Biochemist: The target is a heavy metal transport/detoxification protein from Burkholderiaceae, possibly just one domain of it: MKTEFHVEGMSCQHCVAAVTNAVREHDDAANVQVDLEAGRIAVESTQAVDVLKAAIEDAGYTVKDVLRRASADAGAASGSSSGSVAR

The starting design is a 93-residue minibinder: GPFFFSSRSVERLRRRLLRIIRRLQPRARRLRRRLRRNLKDPELRDAFKMAGHLSRHLNRLERKLRRDRRSTNRRTVRQVSRVGRELRELARV

Folding the sequences together gives this model.
């Protein structure tokens, strides 16, 4: 499963390494991709979304929103598993 | 007796974590000041931003531990340990 997080507080490449290591403490096989300019972390992992969110937060970054990648069609799956309450 | 979660053990851990944080805070501040003198170098500017992040994270951990005894747990131990390691690695730049 691939999950995308919108994250505040990542402003440097050391931040990328820190958040990657934090996720990998829960899943050492996780695929973690970070877009610093967009403030987004894409995580491919078998761990629950809440576990991955907590790992990112424990590294000191604020998760503003959680998006899930739709497996069949990206447009049709929006919002189905979102923890976000704000638009 | 029954299974104990000793409040004295939690309090000792809390004090130990606070002691560690208070030793790390000035190191993060000094590193940040050192790096601030070299912001033209992209790698040192990147490290400067990380030093700021670590300093703010330490401050948040201190406030959490002072305000909420329930925050003295394995999660917080991991956070303090991580910041310590990251600061040591960052100081090598």
């Amino acid at each position: 499963m691939k999950t995308e997080f919108h994250v505040e507080g990542m402003s440097c490449q050391h931040c990328v390494a820190a958040v990657t290591n934090a996720v990998r403490e829960h899943d050492d096989a996780a695929n973690v991709q970070v877009d610093l300019e967009a403030g987004r972390i894409a995580v491919e992992s078998t761990q629950a979304v809440d576990v991955l969110k907590a790992a990112i937060e424990d590294a000191g970054y604020t998760v503003k929103d959680v998006l899930r990648r739709a497996s069949a069609d990206a447009g049709a799956a929006s919002g189905s598993s979102s923890g976000s309450v704000a638009r | 007796g029954p299974f104990f979660f000793s409040s004295r053990s939690v309090e000792r851990l809390r004090r130990r974590l606070l002691r560690i944080i208070r030793r790390l805070q000035p190191r993060a501040r000094r590193l940040r000041r050192r790096l601030r003198r070299n912001l033209k170098d992209p790698e040192l500017r990147d490290a400067f931003k990380m030093a700021g992040h670590l300093s703010r994270h330490l401050n948040r951990l201190e406030r959490k531990l002072r305000r909420d005894r329930r925050s003295t747990n394995r999660r917080t131990v991991r956070q303090v340990s991580r910041v310590g390691r990251e600061l040591r690695e960052l100081a090598r730049v």

How does it sit?

Structural biologist: Every structure and outcome here is a prediction, with nothing measured. The binder's helix 2 lies across the target's Ser11 to Cys15 and Ala59 to Tyr61. Helix 3 reaches the target's acidic Glu25 and Asp58 with arginines.

Biochemist: What does the binder mutant Asp46Trp + His53Val do?

Structural biologist: It ranks far lower than the start. Both positions are in helix 2. Asp46 hydrogen-bonds to the target's Gln13 and His14 backbone and the His14 side chain, while His53 bonds to its Ala59 backbone and Tyr61. The hydrophobic replacements probably cannot reproduce those bonds, and no reliable pose emerges.

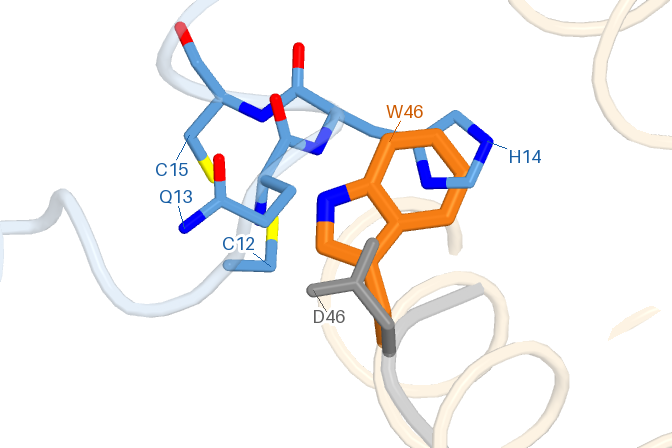
Asp46Trp overlaid on the earlier pose near Cys12 to Cys15, with the old side chain gray, the new one orange and target residues blue. These views use one predicted model apiece and draw its polar contacts as dashes; the text follows the consensus of the predictions, so the two can differ.

Biochemist: And His53Val + Leu90Tyr?

Structural biologist: That is predicted to weaken binding greatly, and the placement is again uncertain. Leu90, in helix 3, rests against the target's His14. Losing His53 is common to both mutants, which makes it a suspect, though tyrosine's bulk may contribute.

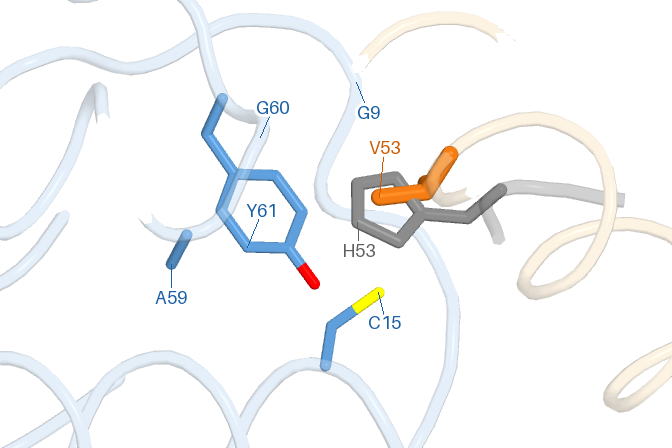
His53Val beside the target's Ala59, Gly60 and Tyr61.

Biochemist: What about His57Thr, further along helix 2?

Structural biologist: It is far inferior by the score. Histidine lies against the target's Ala59 and Gly60, whereas threonine only grazes them. It seems too short to cover this patch.

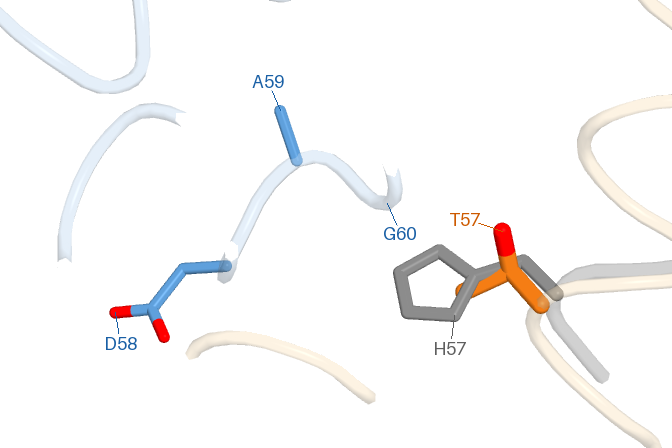
His57Thr with the target's Asp58, Ala59 and Gly60.

Biochemist: How does Arg45Ala + Gln79Val fare?

Structural biologist: It ranks higher and becomes the incumbent. Position 45, in helix 2, makes no lasting target contact either way. In helix 3, Val79 gives up glutamine's hydrogen bond to the target's Asp58 backbone but still leans on that residue. A compact nonpolar group may suit the spot, though either replacement could be responsible.

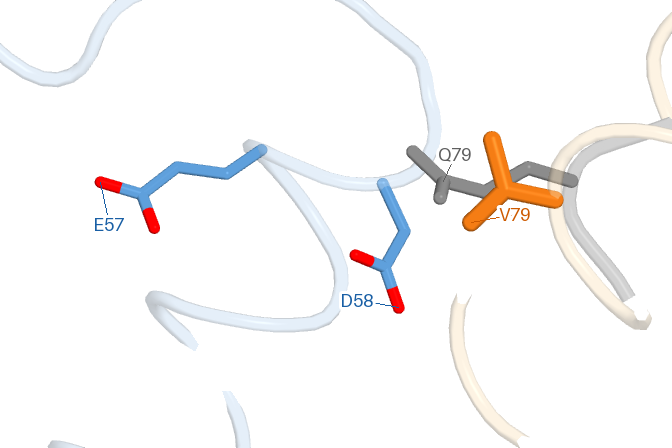
Gln79Val near the target's Glu57 and Asp58.

Biochemist: Suppose that position changes again, with Val79Asn?

Structural biologist: Binding is predicted to diminish. Asparagine also touches the target's Asp58, so the contacts alone don't explain it. Perhaps its amide is partly buried without a hydrogen bond to compensate.

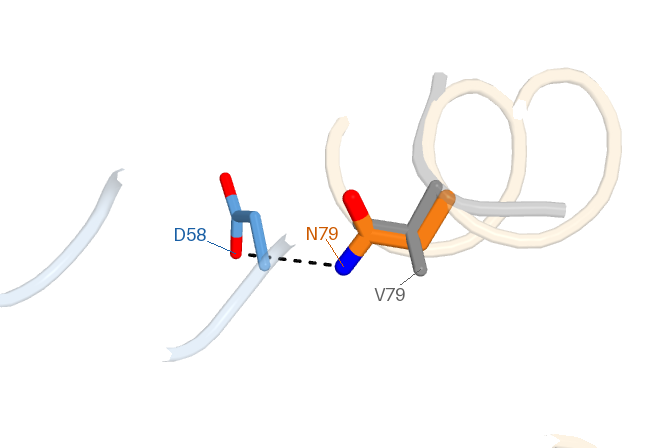
Val79Asn against the target's Asp58.

Biochemist: And Glu43Ile + Val79Gly?

Structural biologist: This ranks below the incumbent. Position 43, in helix 2, loses a faint contact with the target's His14. Gly79 no longer holds the target's Asp58, and the binder's Arg75 stops nestling against it too. Glycine may leave a gap and loosen the helix.

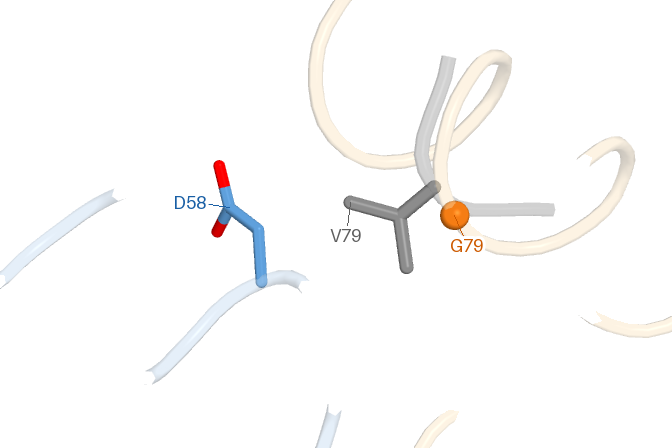
Val79Gly beside the target's Asp58.

Biochemist: What happens with Asp46Gln + Arg82Asn?

Structural biologist: It is far inferior by the score, with no dependable docking. Asn82, in helix 3, cannot form arginine's salt bridge to the target's Glu25. Gln46 is longer than aspartate and neutral, probably a poorer partner for the backbone NH groups at the start of the target's helix.

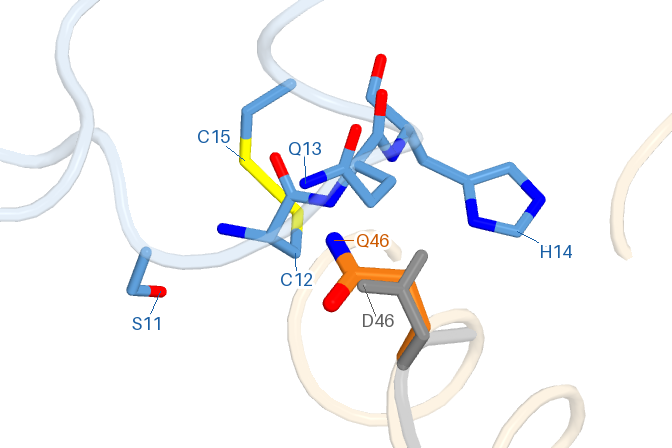
Asp46Gln superimposed on the earlier pose, by the target's Ser11 to Cys15.

Biochemist: How about two aromatics, His53Tyr + Val79Tyr?

Structural biologist: They are predicted to weaken binding sharply, and the model cannot settle on a pose. Tyr53 may be too long to keep histidine's bonds to the target's Ala59 and Tyr61, or Tyr79 may crowd the target's Asp58.

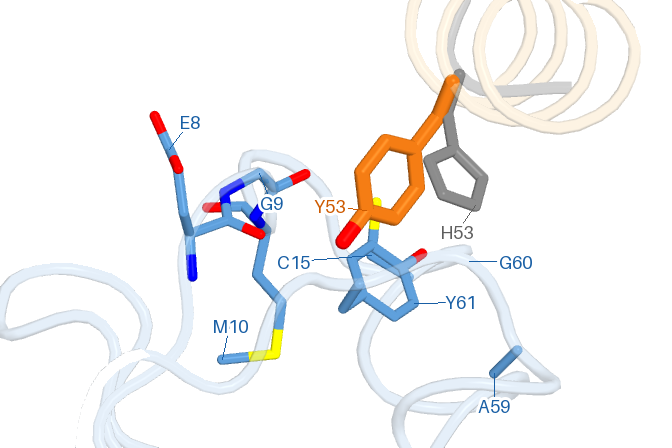
His53Tyr laid onto the earlier pose, near the target's Gly9, Ala59 and Tyr61.

Biochemist: And Asp46Tyr + Arg75Asn?

Structural biologist: It ranks much lower, also without a trustworthy pose. Tyrosine puts a large ring where a small carboxylate meets the target's backbone. Asn75, in helix 3, cannot keep arginine's salt bridge to the target's Asp58. Either loss could matter.

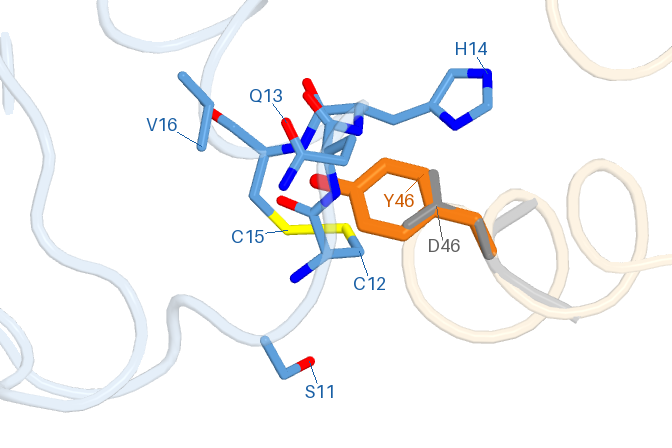
Asp46Tyr overlaid on the earlier pose, with the target's Ser11 to Val16.

Biochemist: What does Arg82Phe + Glu86Gln do in helix 3?

Structural biologist: It ranks about level with the incumbent, which stays. Phe82 gives up the salt bridge but spreads over the target's Ala18, Ala22, Glu25 and Ala59, and Gln86 sits more firmly on its Ala18. Added packing plausibly offsets the lost charge pair.

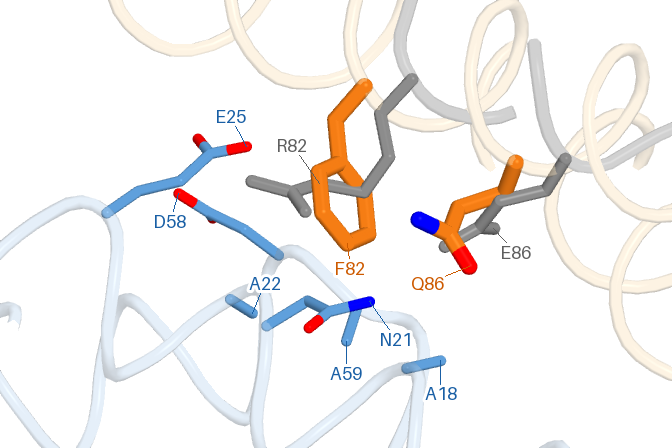
Arg82Phe + Glu86Gln facing the target's Ala18, Ala22, Glu25 and Ala59.

Biochemist: And Asp46Glu + His53Lys, which keeps both positions polar?

Structural biologist: Predicted binding diminishes greatly, and the docking is unreliable. Glutamate retains the charge but adds a carbon, and lysine swaps a ring for a flexible chain. I infer that at least one of these hydrogen-bonding sites needs precise geometry.

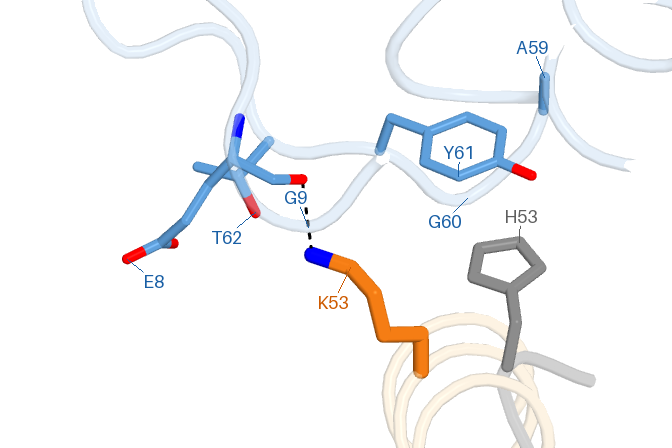
His53Lys near the target's Glu8, Gly9, Ala59 and Tyr61.

Biochemist: What about Arg75Lys + Arg82Phe?

Structural biologist: That mutant ranks far lower. Lys75 keeps the salt bridge to the target's Asp58, and the binder's His57 even gains a bond to that residue's backbone. Phe82, however, now meets only the target's Ala18 and Asn21. It may no longer make up for the lost Glu25 bridge, but the contacts don't fully explain so large a drop.

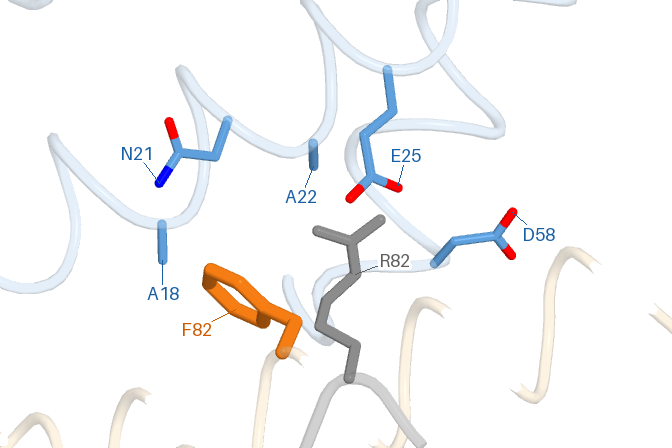
Arg82Phe with the target's Ala18, Asn21, Ala22 and Glu25.

Biochemist: How does Met50Phe fare in helix 2?

Structural biologist: It is predicted to strengthen binding, and is carried forward. Phenylalanine keeps methionine's contacts with the target's Cys12, His14 and Cys15 and also reaches Ala18. The broad, rigid ring seems to fill this largely nonpolar patch better.

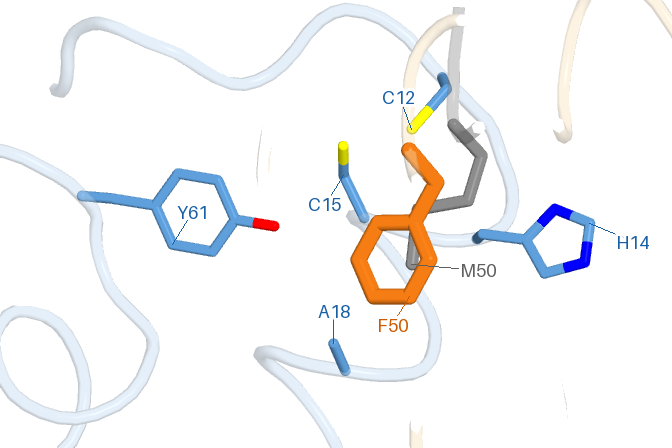
Met50Phe among the target's Cys12, His14, Cys15 and Ala18.

Biochemist: And Glu86Gln + Val93Ile?

Structural biologist: It is superior by the score, so both join the incumbent. The contacts offer no explanation: position 86 just brushes the target's Ala18 before and after, and position 93, at the binder's tail, has no persistent partner. Neither can take sole credit.

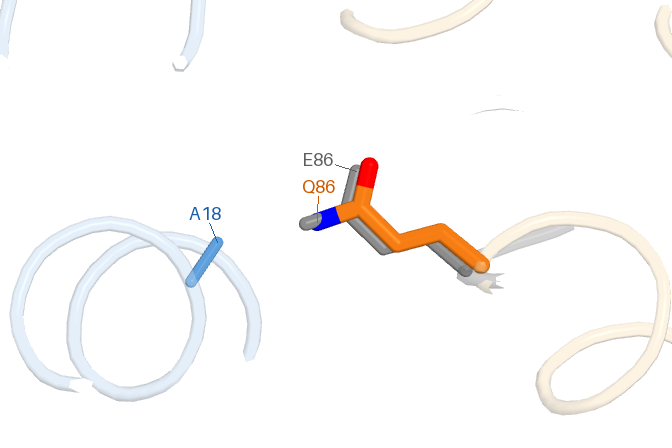
Glu86Gln near the target's Ala18.

Biochemist: What does Arg75Gln + Arg82Glu do?

Structural biologist: It is predicted to weaken binding severely. Gln75 still touches and hydrogen-bonds to the target's Asp58, but both positions lose their salt bridges. Glu82 disengages from the target, perhaps repelled by its Glu25.

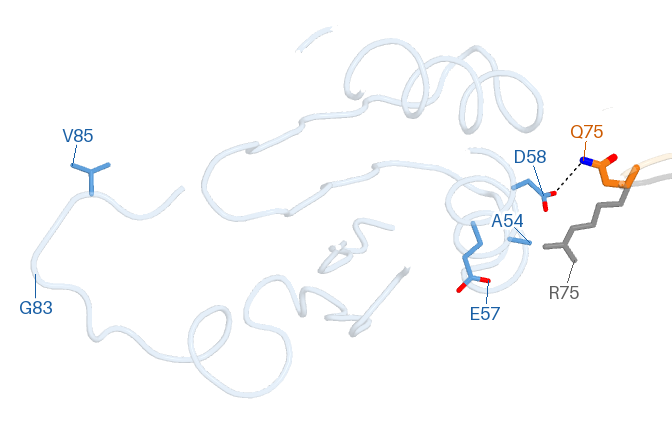
Arg75Gln by the target's Ala54, Glu57 and Asp58.

Biochemist: And Arg29Ala, in helix 1?

Structural biologist: The ranking is essentially unchanged, so it is not kept. Neither side chain engages the target, which probably explains the indifference.

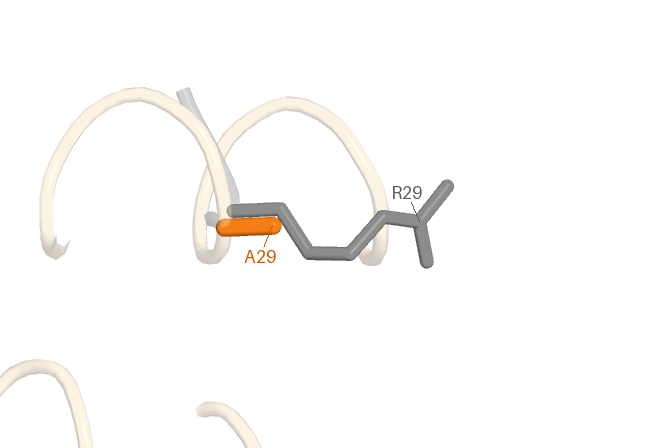
Arg29Ala, with no target residue near enough to draw.

Biochemist: What about Phe5Leu + Arg32Ile?

Structural biologist: The score rates it about equal, and the incumbent stays. Position 5, in a loop, and position 32, in helix 1, have no stable target contact before or after.

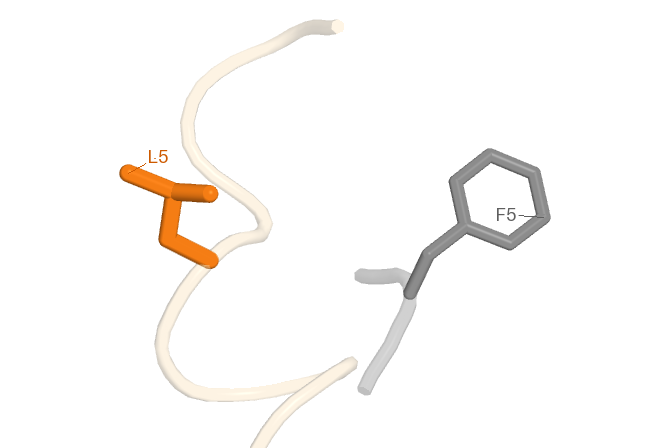
Phe5Leu, with the old binder laid onto the new pose and no target residue close enough to show.

Biochemist: And Phe50Leu + Arg74Tyr?

Structural biologist: It ranks far below the incumbent. Leu50 keeps the target's His14 and Cys15 but loses Cys12 and Ala18. Position 74, in helix 3, stays off the interface, so the smaller footprint at 50 is the likelier cause, though it is not isolated.

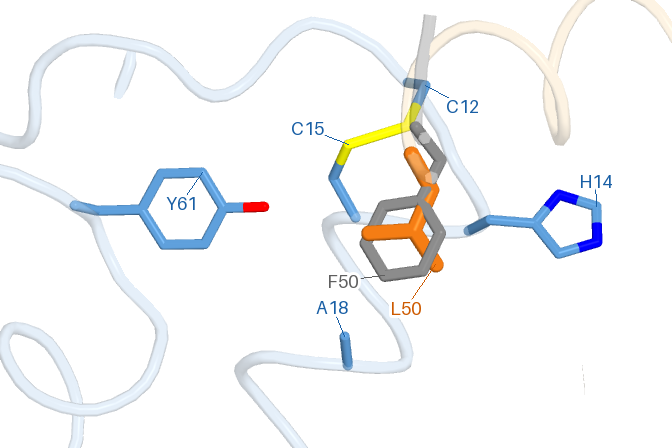
Phe50Leu beside the target's Cys12, His14, Cys15 and Ala18.

Biochemist: Which design comes out best overall?

Structural biologist: The one carrying Arg45Ala + Met50Phe + Gln79Val + Glu86Gln + Val93Ile. It ranks far higher than the start, and its interface is confidently predicted: GPFFFSSRSVERLRRRLLRIIRRLQPRARRLRRRLRRNLKDPELADAFKFAGHLSRHLNRLERKLRRDRRSTNRRTVRVVSRVGRQLRELARI

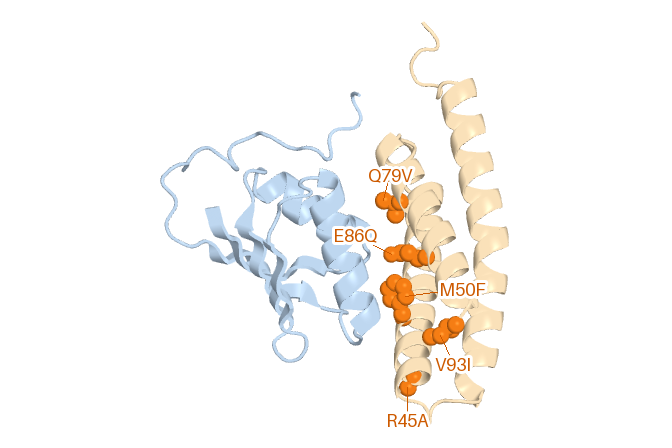
The final complex, with the target pale blue, the binder pale orange and side chains that differ from the start as orange spheres.

Biochemist: So what does this target want from a binder?

Structural biologist: On helix 2, the predictions favor Asp46 bonding to the target's Gln13 and His14, an aromatic Phe50 over its cysteines and Ala18, His53 bonding to its Ala59 and Tyr61, and His57 covering its Ala59 and Gly60. On helix 3, they favor Arg75 and a compact, nonpolar Val79 against the target's Asp58, with Arg82 pairing with its Glu25. Phenylalanine at 82 holds level only in the mutant where it packs broadly.

They disfavor smaller side chains at 50 or 57, asparagine or glycine at 79, and stripping positive charge from 75 and 82 together. Every mutant altering Asp46 or His53 loses its reliable pose, so although neither is changed alone, the predictions favor leaving both in place.